Designing a minibinder against a clostridial Rrf2 family protein

The target is an Rrf2 family protein from Clostridia.

Target sequence: MMITRESDYAIRIIRALKDGELLPLEQICQRELVPKQFAYKILKKLERSGLVSIRRGAGGGCILNRSLADLTLLDIIKAADEEFFLNPCLDSQYHCGYAASFDGCKVHCELARVQRVLEEELKRTSLDRLFNESG

Starting binder sequence: GLSEAEIFEKILEELEEIIDELEEGEYDEDLVDKAEEIVENSQDKYLEAINYGDELPDDIKERYENLFDRFLKIIQ

A model of the two together, with the target as the first chain:
Amino acid sequence: MMITRESDYAIRIIRALKDGELLPLEQICQRELVPKQFAYKILKKLERSGLVSIRRGAGGGCILNRSLADLTLLDIIKAADEEFFLNPCLDSQYHCGYAASFDGCKVHCELARVQRVLEEELKRTSLDRLFNESG
Amino acid sequence: GLSEAEIFEKILEELEEIIDELEEGEYDEDLVDKAEEIVENSQDKYLEAINYGDELPDDIKERYENLFDRFLKIIQ
């Protein structure tokens, strides 16, 4: 499957927070052109994953909990999109009638191989390097 | 059963009462938690309605957006 809208917005939100400052959600949305309702939903997912902290009340906002040097696109995608798979059959909770009936599936095996290559490529570059302006 | 618009009207009435109280008084964590719960429980349904289902009336959409903006100002 393609990078979802939720994953795209999650990456944008983390990019807005790249300098380590506490930003109000409104300012994140304005800088990255993310609709507020989606941004709020995604920030709650990112908070549950431990990637950001949300501070409520006057002077509140959002701030990174992790160093960008330790994060990759795959980390953000997995935090925002619980089902990041090329095909539903790669999800461990998915039940495939064909595989159950025929004791395996060669298409599943090939897609699993390609999925691993995709995930390894998404892990290659730290977000620190990706979001650094000196390139 | 209730239409999508009637369901949203009930949600908006409850949310607005909480938002009004928060805007008039001091920051109250229990009221913020309640407002947040309402927002989280309604967001997916709102997004689904405007993207895939019958459109909500314009006044309902405007009211939801207004209350959401006010909610965000309270928590930030």

Every structure and outcome here is computed, and none comes from a measurement.

Variant 1. What does R63->Y do in the binder's third helix? Result: predicted affinity rises. Neither side chain keeps a contact with the target, and the binder's Q43 and E65 lose hydrogen bonds to target Q37, so the contacts do not explain the gain. This variant becomes the working design, the basis for further swaps.

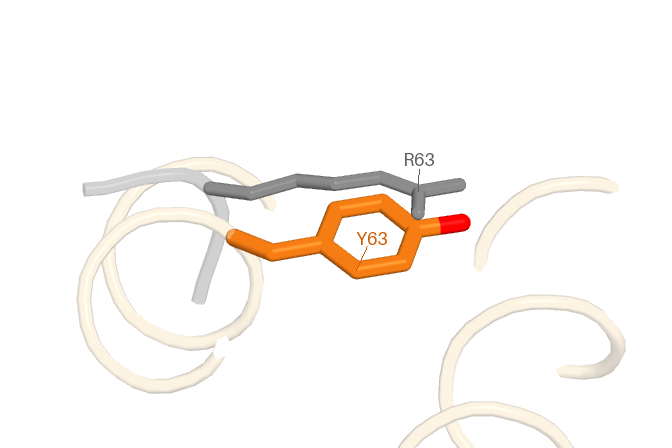
R63->Y, with the old side chain gray and the new one orange; target residues, blue in close-ups, are too distant to appear here. The close-ups each come from a single predicted structure, whose polar contacts are dashed; only those that persist from model to model count as bonds in the text.

Variant 2. How does V32->F fare in helix 2? Result: predicted binding is weaker. Both side chains rest against target R56. The ring finds no additional partner and may simply be too bulky here, so V32 stays.

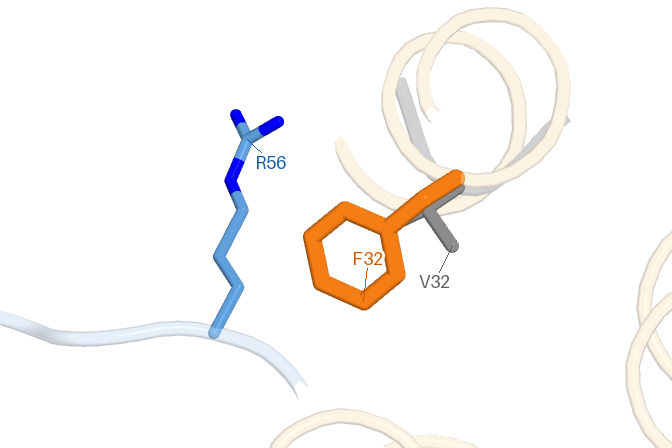
V32->F beside target R56.

Variant 3. What happens with E40->D/Y64->H, in helices 2 and 3? Result: the pair is computed to be unfavorable. The shorter acid keeps the salt bridge to target K44, and H64 hydrogen-bonds to target Q37, which tyrosine only grazed. However, the binder's Q43, L47 and N51 lose packing against target K41, Q37 and F38, respectively. That may outweigh the added hydrogen bonding, though neither swap can be blamed alone.

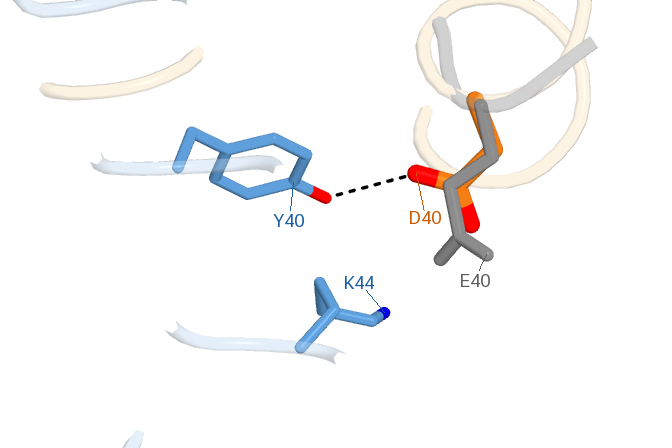
E40->D with target Y40 and K44.

Variant 4. What is the effect of D44->E/I75->D, in helices 2 and 3? Result: predicted affinity falls. Despite keeping its charge, E44 loses the salt bridge to target K41. D75 retains the backbone hydrogen bond to target G57 and trades packing on target R56 for a salt bridge. The binder's E29 meanwhile loses its own bridge to that arginine, so the new acid may only displace an existing partner.

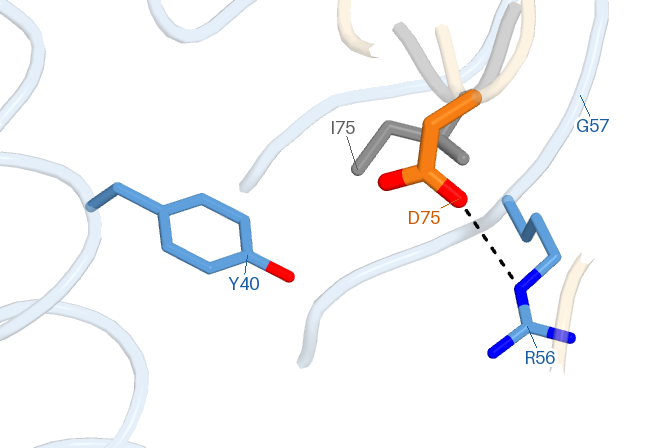
I75->D with target Y40, R56 and G57.

Variant 5. Does L47->F/N51->E in helix 2 make a difference? Result: predicted binding is essentially unchanged. F47 lies against target Q37 and F38, as leucine did, and also reaches target K41. E51 turns a hydrogen bond with target R5 into a salt bridge. These plausible additions bring no net benefit and are not kept.

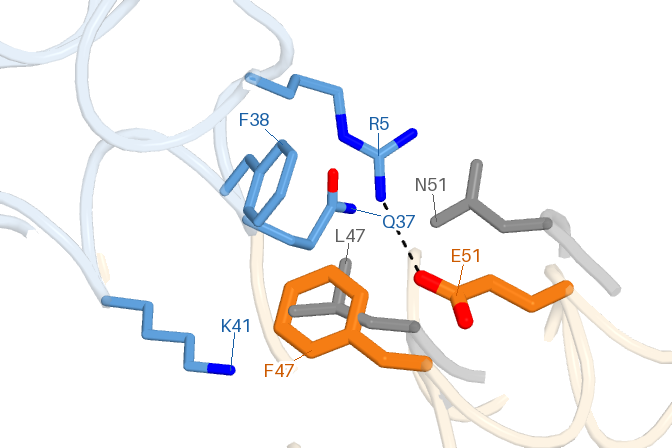
L47->F/N51->E with target R5, Q37, F38 and K41.

Variant 6. What about Y63->M in helix 3? Result: predicted affinity holds level. Methionine, like tyrosine, has no lasting target contact. Elsewhere, the binder's Q76 gains packing on target L25, while its L47 and N51 lose contacts with target Q37 and R5. Position 63 apparently does not need a ring, but the working design retains Y63.

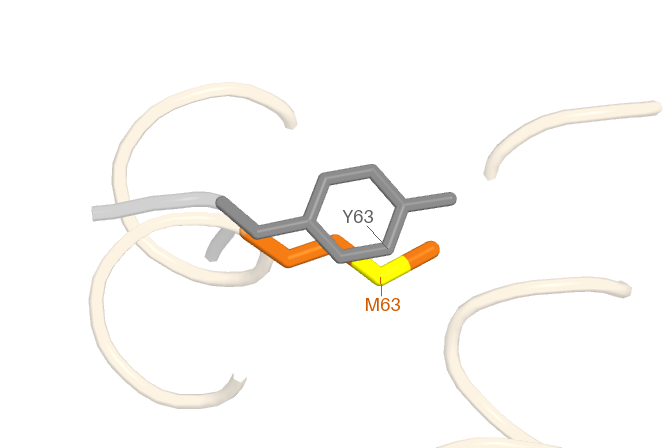
Y63->M, with no target residue near enough to draw.

Variant 7. How does the complex respond to F68->L in helix 3? Result: the swap is predicted to destabilize it. Phenylalanine touches target K36, Q37 and Y40, whereas leucine no longer reaches Y40. One helical turn away, the binder's L72 also loses its packing on target L25. With these neighbors, the smaller side chain may leave the patch too loosely filled.

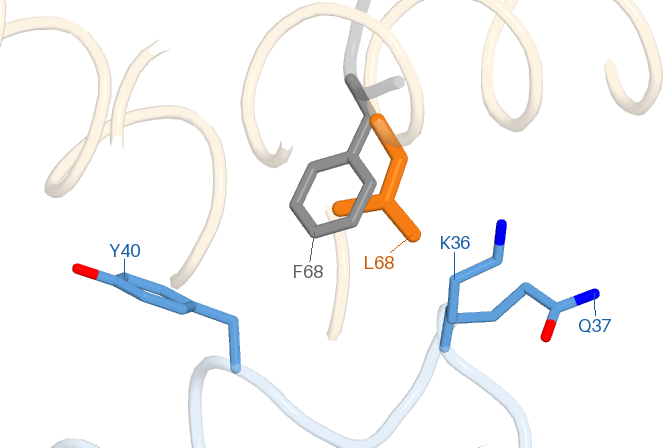
F68->L with target K36, Q37 and Y40.

Variant 8. What follows from D44->K/I75->M, in helices 2 and 3? Result: predicted binding is weaker. M75 preserves isoleucine's packing on target R56 and its backbone bond to target G57. The binder's new lysine loses the salt bridge to target K41, whose positive charge it now shares. That loss is the likelier cause, although the swaps are not tested separately.

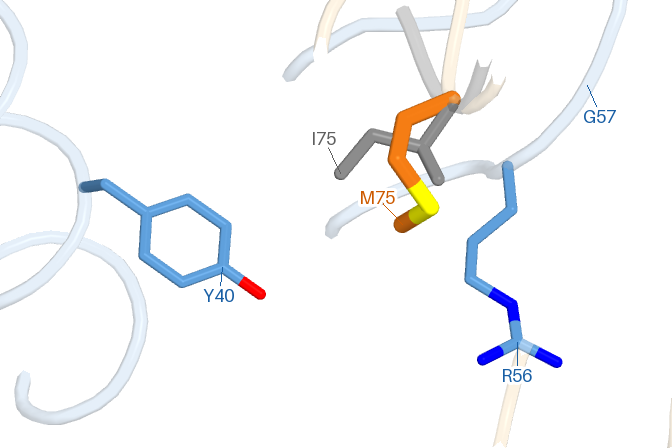
I75->M with target Y40, R56 and G57.

Variant 9. What does E36->K/D44->H do in helix 2? Result: predicted affinity falls sharply. In the working design, E36 hydrogen-bonds to target Y40 and forms salt bridges with target K44 and R56, while D44 pairs with target K41. The variant cannot be placed reliably on the target, so its contacts are unknown. Removing both acids and adding a lysine probably suits this positive surface poorly.

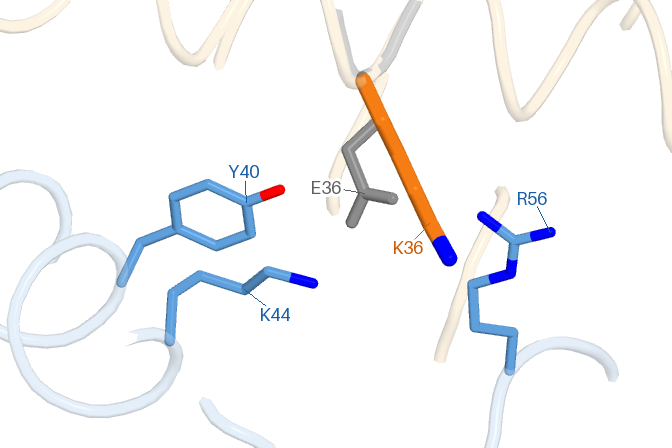
E36->K, with the variant overlaid on the working design's pose, beside target Y40, K44 and R56.

Variant 10. How does E29->N fare in helix 2? Result: the swap is computed to be roughly neutral. The salt bridge to target R56 becomes a hydrogen bond, and the binder's Y27 gains a hydrogen bond to the same arginine. The charge seems dispensable, perhaps because the binder's D33 and E36 also pair with it. The working design keeps E29.

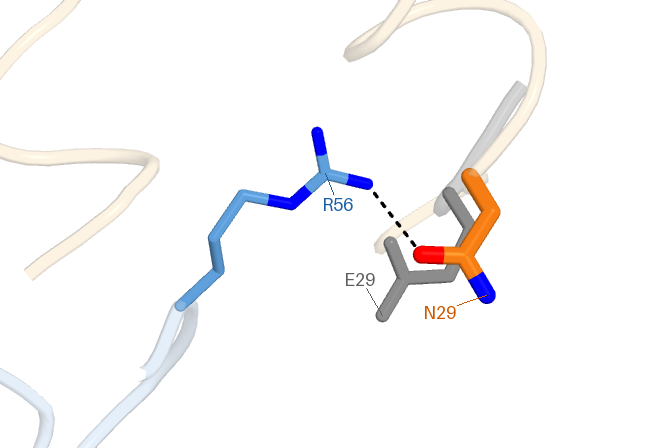
E29->N beside target R56.

Variant 11. What happens with L72->F/Q76->N, in helix 3 and the binder's tail? Result: the pair is predicted to stabilize the complex. Where leucine packed only on target L25, F72 spreads across target L25, E26, C29 and K36. Q76 merely brushed the surface, but N76 makes a backbone-to-backbone hydrogen bond with target L25 and also bonds to the backbone of target G57. The binder's I75 gains packing on target L25 and Y40 as well. This whole end appears better seated, through either swap or both, and both are carried forward.

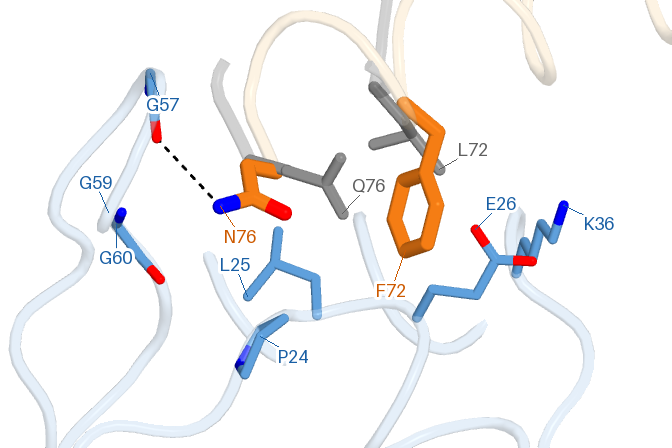
L72->F/Q76->N amid target residues including L25, E26, K36 and G57.

Variant 12. What does F68->L do in this new working design? Result: this time predicted affinity rises. Leucine again keeps target K36 and Q37 and gives up target Y40. Now, though, position 72 holds on to target L25, and the binder's E36, E40 and Q43 gain packing on target R56, K44 and F38, respectively. Perhaps F72 supplies enough bulk to make a ring at 68 unnecessary. L68 is kept, showing that a swap's value can reverse when its neighbors change.

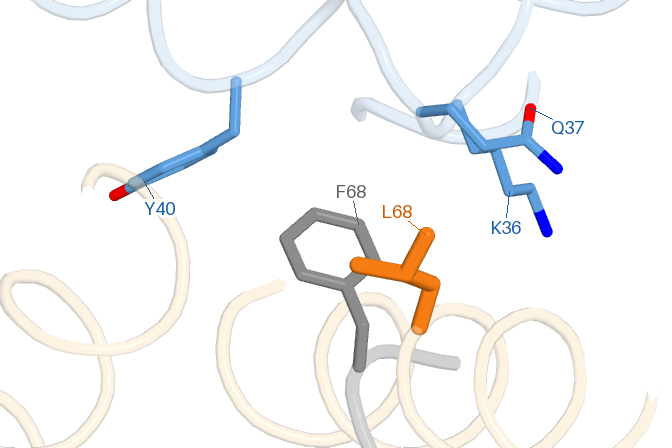
F68->L in the updated design, with target K36, Q37 and Y40.

Variant 13. What is the effect of L22->I/L47->S, in helices 1 and 2? Result: predicted binding is stronger. Position 22 has no persistent target contact before or after. S47 gives up leucine's packing on target F38 and only skims that residue and target E6, while the binder's Y27 loses packing on target R56. The contacts offer no explanation for the gain. Both swaps join the working design.

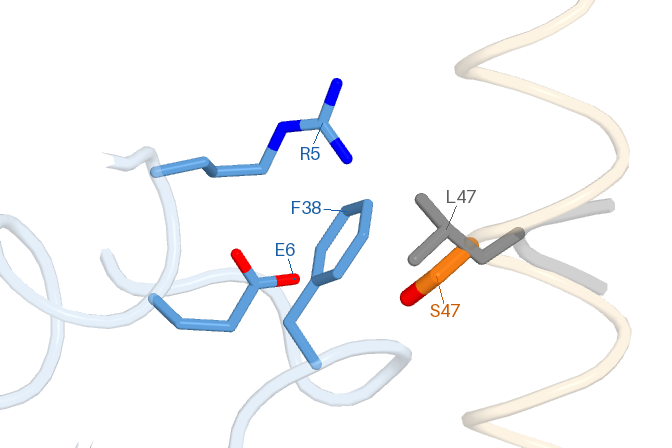
L47->S with target R5, E6 and F38.

Variant 14. How does L68->V/F71->I fare in helix 3? Result: it is computed to be strongly unfavorable. V68 still touches target K36 but loses target Q37, and I71 loses the ring's contact with target Y40. Both replacements are smaller and branch close to the backbone, which helices tend to disfavor. Poorer packing and a less stable helix could each contribute.

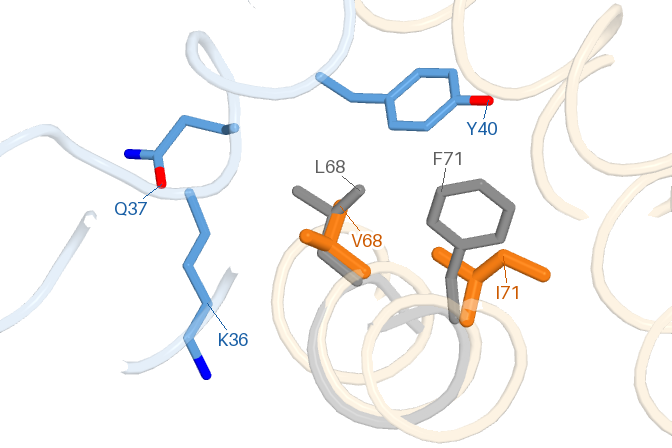
L68->V/F71->I with target K36, Q37 and Y40.

Variant 15. What about V39->F in helix 2? Result: predicted affinity falls steeply. Valine sits against target Y40, yet the larger phenylalanine holds no target contact. The binder's Q43 also loses packing on that tyrosine, and its N76 loses the bond to target G57. The ring probably cannot fit in valine's space and disturbs the wider interface.

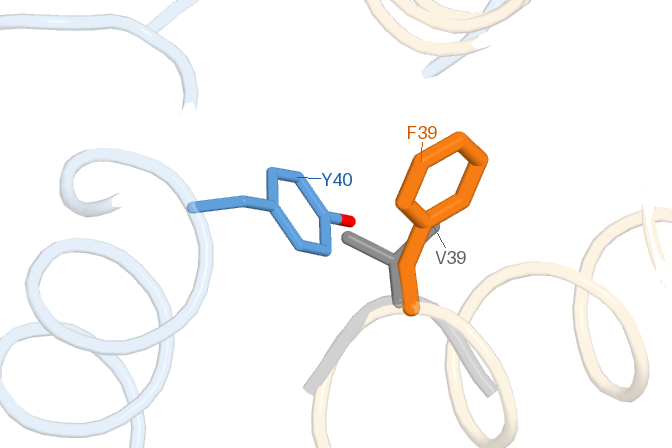
V39->F beside target Y40.

Variant 16. What follows from V32->Q/I75->D, in helices 2 and 3? Result: predicted binding is much weaker. Q32 hardly reaches target R56, on which valine rested. D75 keeps the backbone bond to target G57 but sheds isoleucine's packing on target L25, Y40 and R56, and the binder's E29 again loses its salt bridge. Lost nonpolar contact is a likely cause, though each swap's share is unknown.

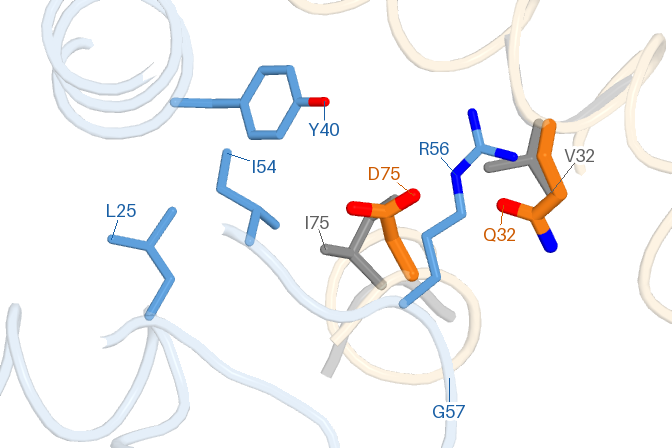
V32->Q/I75->D with target L25, Y40, I54, R56 and G57.

The best design overall is variant 13, which carries L22->I/L47->S/R63->Y/F68->L/L72->F/Q76->N. Its predicted binding is far stronger than the starting binder's, and its interface is modelled with confidence.

Final sequence: GLSEAEIFEKILEELEEIIDEIEEGEYDEDLVDKAEEIVENSQDKYSEAINYGDELPDDIKEYYENLLDRFFKIIN

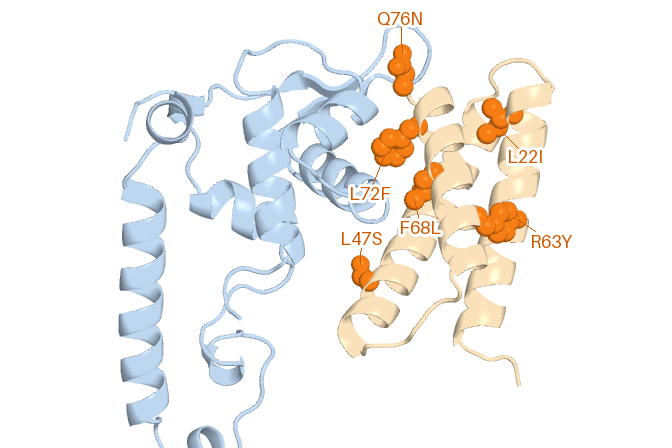
The final complex, with the target pale blue, the binder pale orange and side chains that differ from the start as orange spheres.

So what does this target want? The predictions favor acids along binder helix 2, facing the target's positive charges. E36 bridges target K44 and R56, D44 pairs with target K41, D33 with target R56, and E40, in the final model, with target R48. Position 29 also tolerates neutral asparagine, while Q43 hydrogen-bonds to the target's backbone.

They also favor closely fitted nonpolar side chains: small valines at binder positions 32 and 39, a ring at 71 against target Y40, and isoleucine at 75 across target L25, Y40 and R56. The favored end of the binder combines F72, covering target L25 and K36, with N76 bonding to the target's backbone. Leucine is preferred at 68 only with that pair present.

The predictions argue against rings at binder positions 32 or 39, aspartate at 75, shrinking 68 and 71 together, and replacing the acids at 36 and 44, though all but the ring results come from paired swaps. Extra contacts do not guarantee a predicted gain, so each swap needs judging alongside its neighbors.